Biochemist: The target is HicA, the toxin of a bacterial toxin-antitoxin pair. Our binder is a nanobody, and both chains are numbered sequentially.

Target: MDKRSVEKGLQKKGFVKDGGDHHYFVYFSMEGKKTPVKTKTSHGSSKYKTLGAPLIAQMARQCKLTKQEFTDLIECPLSQKKYEEQLLDQEII

Starting binder: QVQLQESGGGLVQAGGSLRLSCAASGTISSIGIGGWYRQAPGKERELVASIFPAGSTYYADSVKGRFTISRDNAKNTVYLQMNSLKPEDTAVYYCAVIDRKDLFKSDGPNYWGQGTQVTVSS

Here is the predicted structure of the unmutated complex.
Amino acid sequence: MDKRSVEKGLQKKGFVKDGGDHHYFVYFSMEGKKTPVKTKTSHGSSKYKTLGAPLIAQMARQCKLTKQEFTDLIECPLSQKKYEEQLLDQEII
Amino acid sequence: QVQLQESGGGLVQAGGSLRLSCAASGTISSIGIGGWYRQAPGKERELVASIFPAGSTYYADSVKGRFTISRDNAKNTVYLQMNSLKPEDTAVYYCAVIDRKDLFKSDGPNYWGQGTQVTVSS
Repeated sequence: MDKRSVEKGLQKKGFVKDGGDHHYFVYFSMEGKKTPVKTKTSHGSSKYKTLGAPLIAQMARQCKLTKQEFTDLIECPLSQKKYEEQLLDQEII
Repeated sequence: QVQLQESGGGLVQAGGSLRLSCAASGTISSIGIGGWYRQAPGKERELVASIFPAGSTYYADSVKGRFTISRDNAKNTVYLQMNSLKPEDTAVYYCAVIDRKDLFKSDGPNYWGQGTQVTVSS
């Protein structure tokens, strides 16, 4: 998956980029509450513009999603509202 | 510290439009997450819309397609454009904000406005 598209997709779905290392993304609820859900893109590598399958799988786990659900989150079918409902149902938040 | 002032409320006929403004002043650095809430008599306060730092937005199902949240970072102001208003939209509308510098330190909005009344007559 394209790195820039993944980072943009996360920010469209309630993830806020941490101002520090700008590779970290933290999920904030629709009401603006910081949650323990966070993920990061590739650290320290500006050479690669795509995220490989192992990193995508890791990011999906960190977001408490299957790989398919993570793809759906980024590519729009999974809305922030539905994502938050899923996190609440799992008692993660 | 930070003061939020809502404006733009009032009485309007069903089908009409209003634009709410929420100006933040005081020791705010910038708006991190902004939101509009409403509370009708006898009901709990509910989230109407929110806007995130990268510009993404959320809307309650009851207002989606009719309301638009936006912001002007230079003025530290959040707006709510309300179109196709219904009597069910009648409530006190509150602006709420998290300062950008406090996003990763706070547990939700830490500044609230006094509220502005919106009344939609049939």

Where is the site?

Structural biologist: It spans strand residues including Val16 and Val26, loop residues from Phe28 to Lys34, and neighbouring helices. All structures and binding outcomes here are computed, not measured.

Biochemist: Take binder Ile98 to Leu, Phe104 to Val and Asp107 to Glu, all in CDR3. On the target, Ile98 touches Gly32 and Asp107 grazes Lys33, while Phe104 covers Val16, Asp18, Val26 and Phe28 and its backbone hydrogen-bonds to Lys34. Does affinity fall?

Structural biologist: Yes, predicted affinity falls sharply. No reliable pose emerges. Valine may be too small for that broad patch, though the swaps cannot be separated.

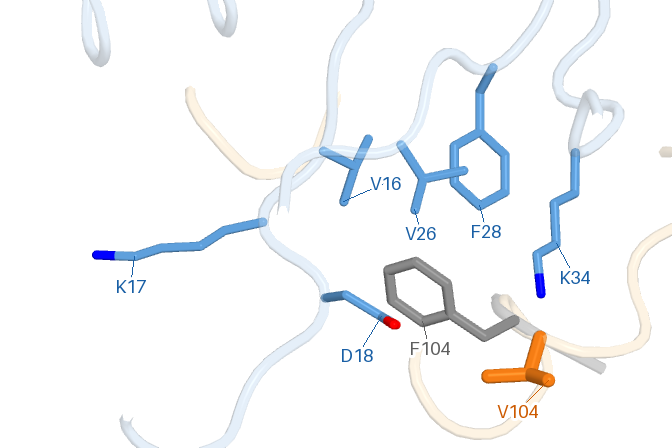
Phe104 to Val by target Val16, Val26 and Phe28, with the old side chain gray, the new orange and the target blue. Throughout, dashed lines are the polar contacts of just the one model drawn; the text follows the consensus of the predictions, so the two can differ.

Biochemist: Does Phe104 to Leu alone bind better than the start?

Structural biologist: No, predicted affinity is diminished. Leucine loses target Val16, as does binder Phe52, although binder Arg100 gains a hydrogen bond to Lys17's backbone. An aromatic ring probably spans the patch better.

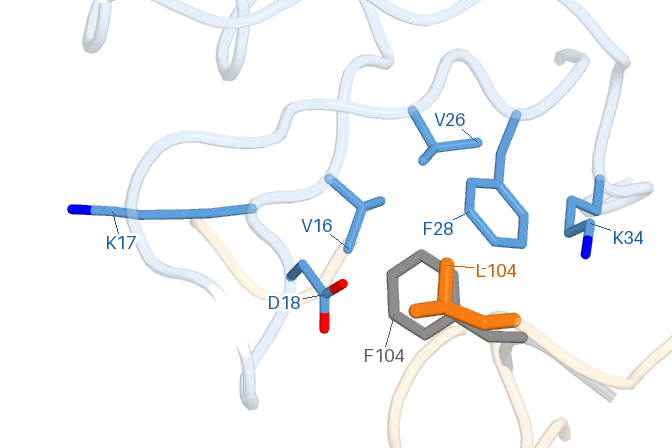
Phe104 to Leu by target Val16, Val26 and Phe28.

Biochemist: Summarise Tyr58 to Val, Leu103 to Tyr and Phe104 to Trp. Tyr58, in CDR2, rests on target Met30, and Leu103 on Phe28.

Structural biologist: Predicted binding is essentially unaltered, so the start remains the current lead. Val58 adds target Gln80, Tyr103 adds Val16 and Trp104 adds Lys17, while binder Phe52 loses Val16. Gains and losses may cancel.

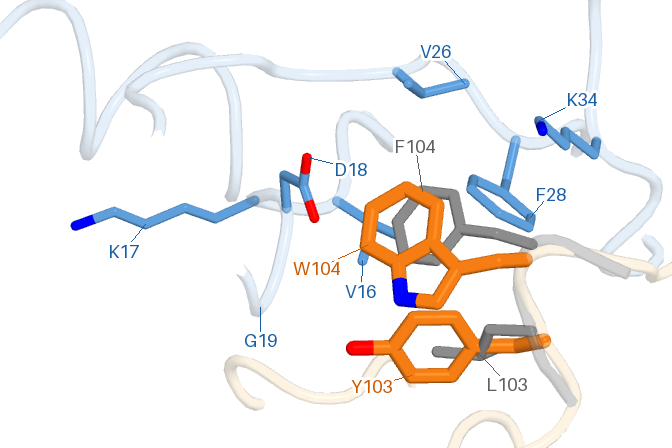
Phe104 to Trp and Leu103 to Tyr by target Val16, Lys17 and Phe28.

Biochemist: Binder Gly108 only brushes target Gly32 and Lys33. Does Gly108 to Ile weaken or strengthen the grip?

Structural biologist: Neither, in the prediction, so it is left out. Isoleucine leans on target Lys34, but that flexible side chain may offer little reward.

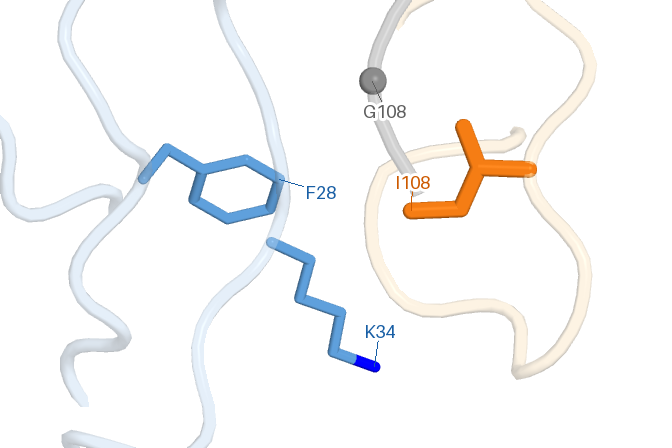
Gly108 to Ile by target Phe28 and Lys34, with the old binder laid onto the new pose.

Biochemist: Characterise Ile98 to Lys with Ser106 to Glu. Ile98 lies against target Gly32, and Ser106 hardly reaches Lys34.

Structural biologist: Predicted binding improves, making this the current lead. Lys98 keeps the Gly32 contact, and Glu106 forms a salt bridge with Lys34, which loses its hydrogen bond to binder Phe104. The charge pairing may help, but neither swap is isolated.

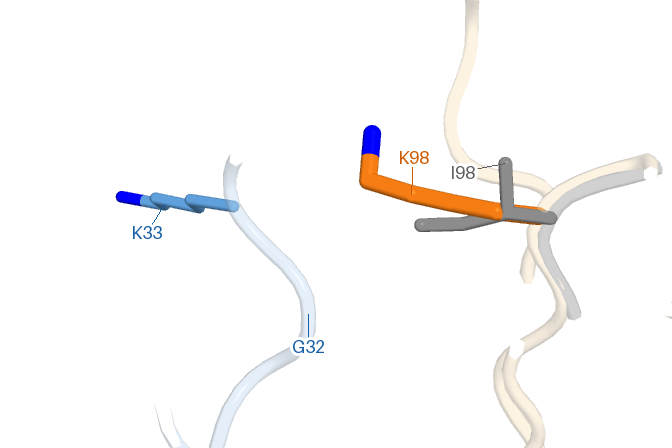
Ile98 to Lys by target Gly32 and Lys33.

Biochemist: Binder Gly55, in CDR2, has no stable target contact. Does Gly55 to Asp reduce affinity?

Structural biologist: No, predicted affinity rises, and the swap is kept. Aspartate makes no lasting contact either, so contacts don't explain it. Distant attraction to target lysines is one possibility.

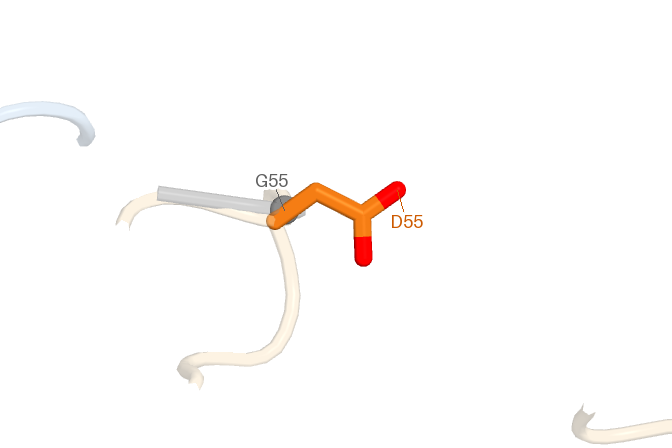
Gly55 to Asp, with no target residue close enough to draw.

Biochemist: Do Pro53 to Glu, Phe104 to Trp and Glu106 to Asp together beat the current lead? Pro53, in CDR2, sits on target Val16, Phe104 on its patch, and Glu106 pairs with Lys34.

Structural biologist: No, predicted affinity is greatly diminished. The replacements keep those contacts, though binder Lys98 loses Gly32. Since tryptophan was tolerated in an earlier combination, I suspect the loss of proline's rigidity, or the shorter acid at 106.

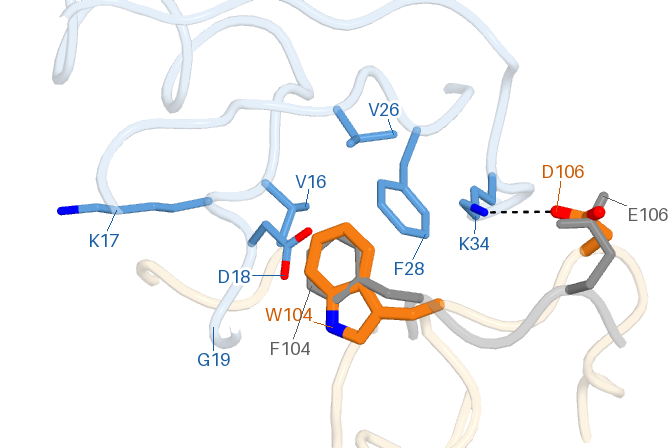
Phe104 to Trp and Glu106 to Asp by target Val16, Phe28 and Lys34.

Biochemist: Summarise Pro53 to Asp with Tyr58 to Ile, the residues facing target Val16 and Met30.

Structural biologist: Modelled binding is greatly reduced, with no trustworthy pose. A charge suits nonpolar Val16 poorly, and the loop may need proline, but Ile58 could share the blame.

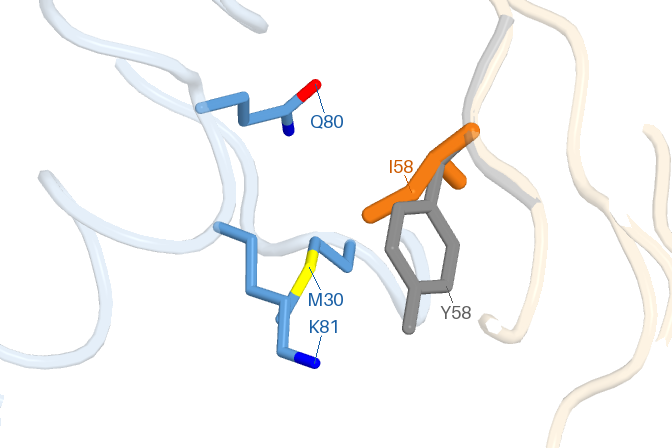
Tyr58 to Ile by target Met30, Gln80 and Lys81, with the variant laid onto the earlier pose.

Biochemist: In the current lead, Phe104 also touches target Lys17. Does Phe104 to Leu weaken or strengthen the grip here?

Structural biologist: It weakens the predicted grip greatly. Leucine loses target Val16 and Lys17, and regaining the backbone hydrogen bond to Lys34 apparently cannot compensate.

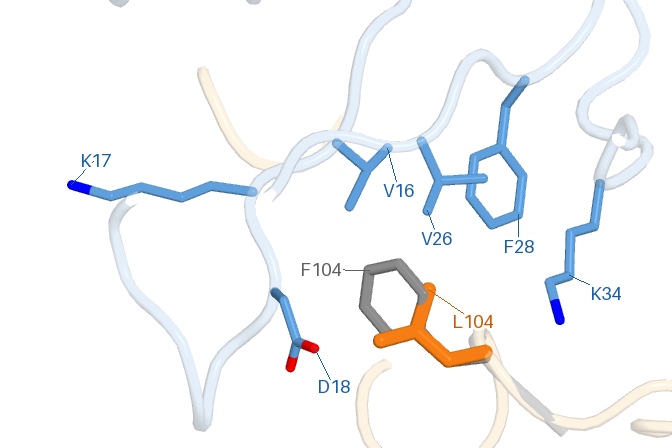
Phe104 to Leu by target Val16, Lys17 and Lys34.

Biochemist: Characterise Ser56 to Gly, Lys101 to Arg and Asn110 to Thr. Ser56 hydrogen-bonds to target Gln11's backbone and touches Lys12; the other two make no stable contact.

Structural biologist: Predicted binding improves, and all three join the current lead. Gly56 merely skims those residues, Arg101 and Thr110 stay unengaged, and binder Tyr37 loses a hydrogen bond to Glu31. Contacts don't explain the gain; glycine might ease the CDR2 turn.

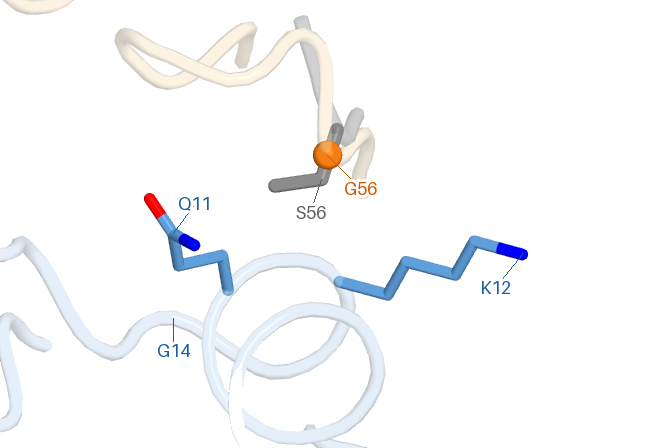
Ser56 to Gly by target Gln11 and Lys12.

Biochemist: Lys98 meets target Gly32, and Arg100 hydrogen-bonds to Lys17's backbone. Does Lys98 to Leu with Arg100 to Trp reduce affinity?

Structural biologist: Yes, predicted affinity drops. Leu98 scarcely reaches Gly32, and Trp100 trades the hydrogen bond for contact with Val16. Long polar side chains may suit these backbone sites better.

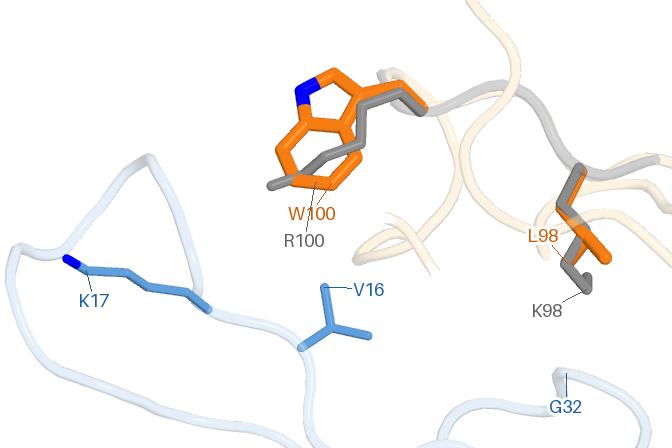
Arg100 to Trp and Lys98 to Leu by target Val16, Lys17 and Gly32.

Biochemist: Binder Asp107 now has no lasting contact. Does Asp107 to Arg enhance affinity?

Structural biologist: No, predicted affinity is comparable, and the current lead stands. Arginine is equally unengaged, which probably makes the charge reversal harmless.

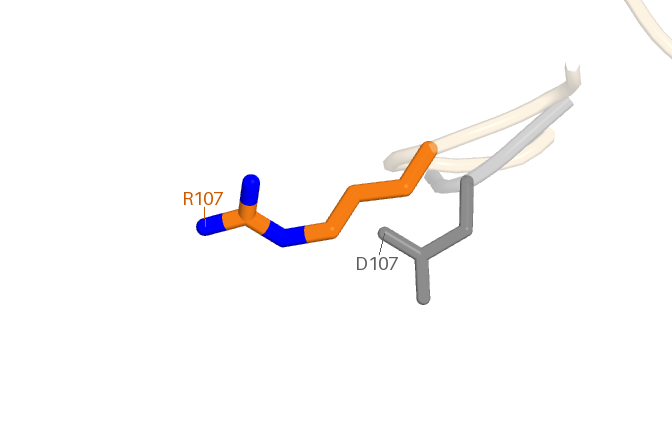
Asp107 to Arg, with no target residue near enough to draw.

Biochemist: Summarise Lys98 to Arg, at target Gly32, with Phe104 to Tyr, on the patch around Val26.

Structural biologist: Predicted binding is reduced. Arg98 hydrogen-bonds to the backbone of Gly32, and Tyr104 to that of Val16 and Lys17, but binder Arg100 loses its Lys17 bond. The hydroxyl may displace an existing partner, though either swap could be responsible.

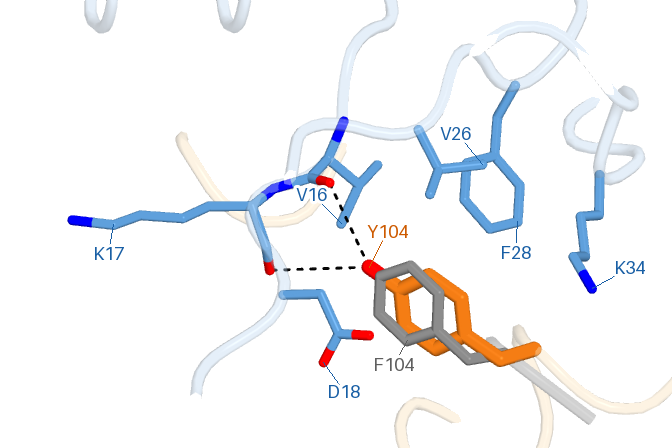
Phe104 to Tyr by target Val16, Lys17 and Val26.

Biochemist: Binder Ser29, in CDR1, makes no stable contact. Does Ser29 to Thr weaken or strengthen the grip?

Structural biologist: Neither; the modelled grip holds, and serine stays. Threonine's extra methyl finds no steady partner.

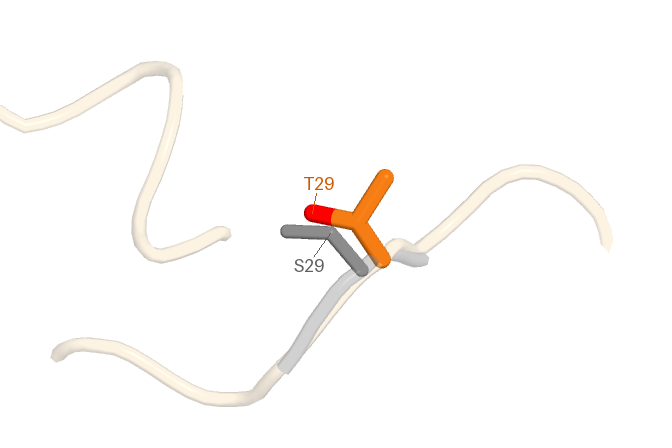
Ser29 to Thr, with no target residue close enough to show.

Biochemist: Characterise Pro53 to Ile, alone, opposite target Val16.

Structural biologist: Predicted binding is severely impaired. Isoleucine hardly meets Val16. Being nonpolar is not enough, which suggests proline's ring shapes the loop for this contact.

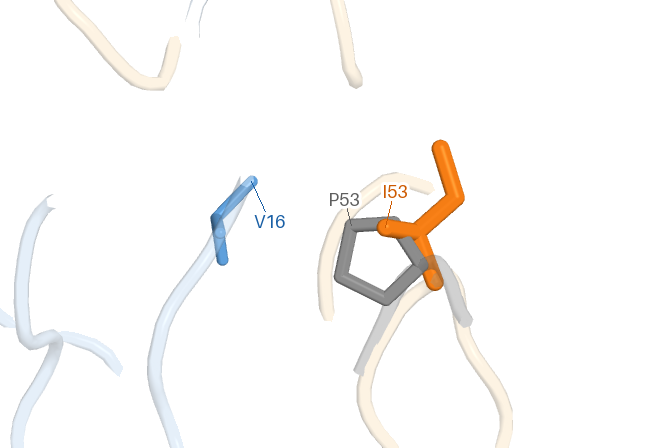
Pro53 to Ile by target Val16.

Biochemist: Do Phe52 to Trp, Tyr58 to Leu and Phe104 to Leu reduce affinity? Phe52 lies on target Gly14 and Phe28, Tyr58 on Met30, and Phe104 on its usual patch.

Structural biologist: Yes, predicted affinity collapses, and no dependable pose remains. Leu104 is already harmful alone, so the other swaps cannot be judged.

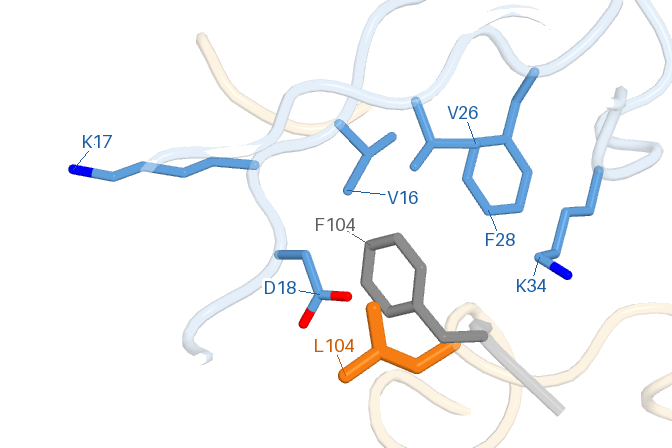
Phe104 to Leu by target Val16, Val26 and Phe28, with the variant laid onto the earlier pose.

Biochemist: Does Ser29 to Thr with Arg100 to Lys beat the current lead? Ser29 is unengaged, while Arg100 bonds to target Lys17's backbone.

Structural biologist: No, predicted affinity is comparable, so neither is kept. Neither replacement makes a stable contact, suggesting that arginine's hydrogen bond is dispensable.

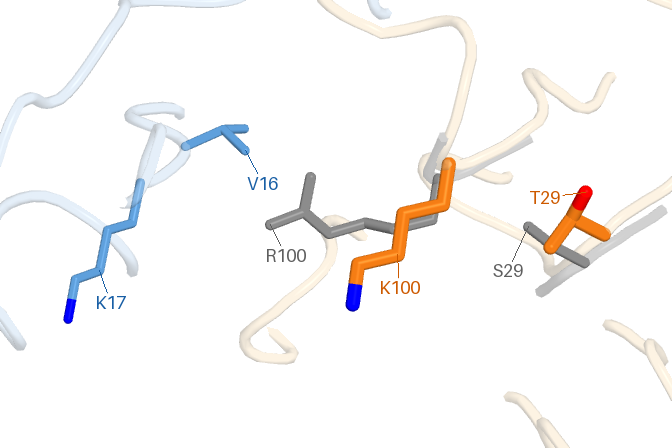
Arg100 to Lys and Ser29 to Thr, with target Val16 and Lys17.

Biochemist: Which design is best overall?

Structural biologist: The one carrying Gly55 to Asp, Ser56 to Gly, Ile98 to Lys, Lys101 to Arg, Ser106 to Glu and Asn110 to Thr. It is predicted to bind far better than the start, with moderate confidence in the interface.

Final binder: QVQLQESGGGLVQAGGSLRLSCAASGTISSIGIGGWYRQAPGKERELVASIFPADGTYYADSVKGRFTISRDNAKNTVYLQMNSLKPEDTAVYYCAVKDRRDLFKEDGPTYWGQGTQVTVSS

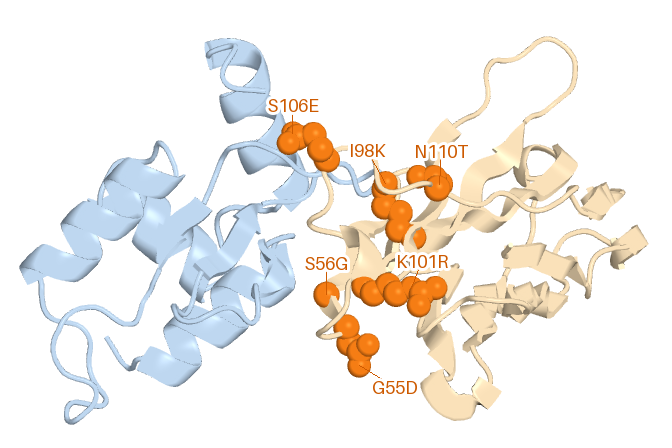
The final complex, target pale blue and binder pale orange, with side chains that differ from the start as orange spheres.

Biochemist: What does this target want from a binder?

Structural biologist: The predictions favor phenylalanine at binder position 104, covering target Val16, Asp18, Val26 and Phe28, and proline at 53 against Val16. Around them, nonpolar binder residues Ile33, Phe52 and Leu103 meet target Phe28, while Leu47 and Tyr58 meet Met30. Binder Ser50 hydrogen-bonds to Met30's backbone and Asp61 pairs with target Lys81, though neither is varied.

At the edges, they favor Asp55 and, within combinations, Gly56, Lys98 and Glu106, although the Glu106 salt bridge is not evident in the final model. Positions 29 and 107 tolerate the swaps tried. The predictions argue against replacing Pro53, shrinking Phe104, or assuming that extra contacts mean tighter binding.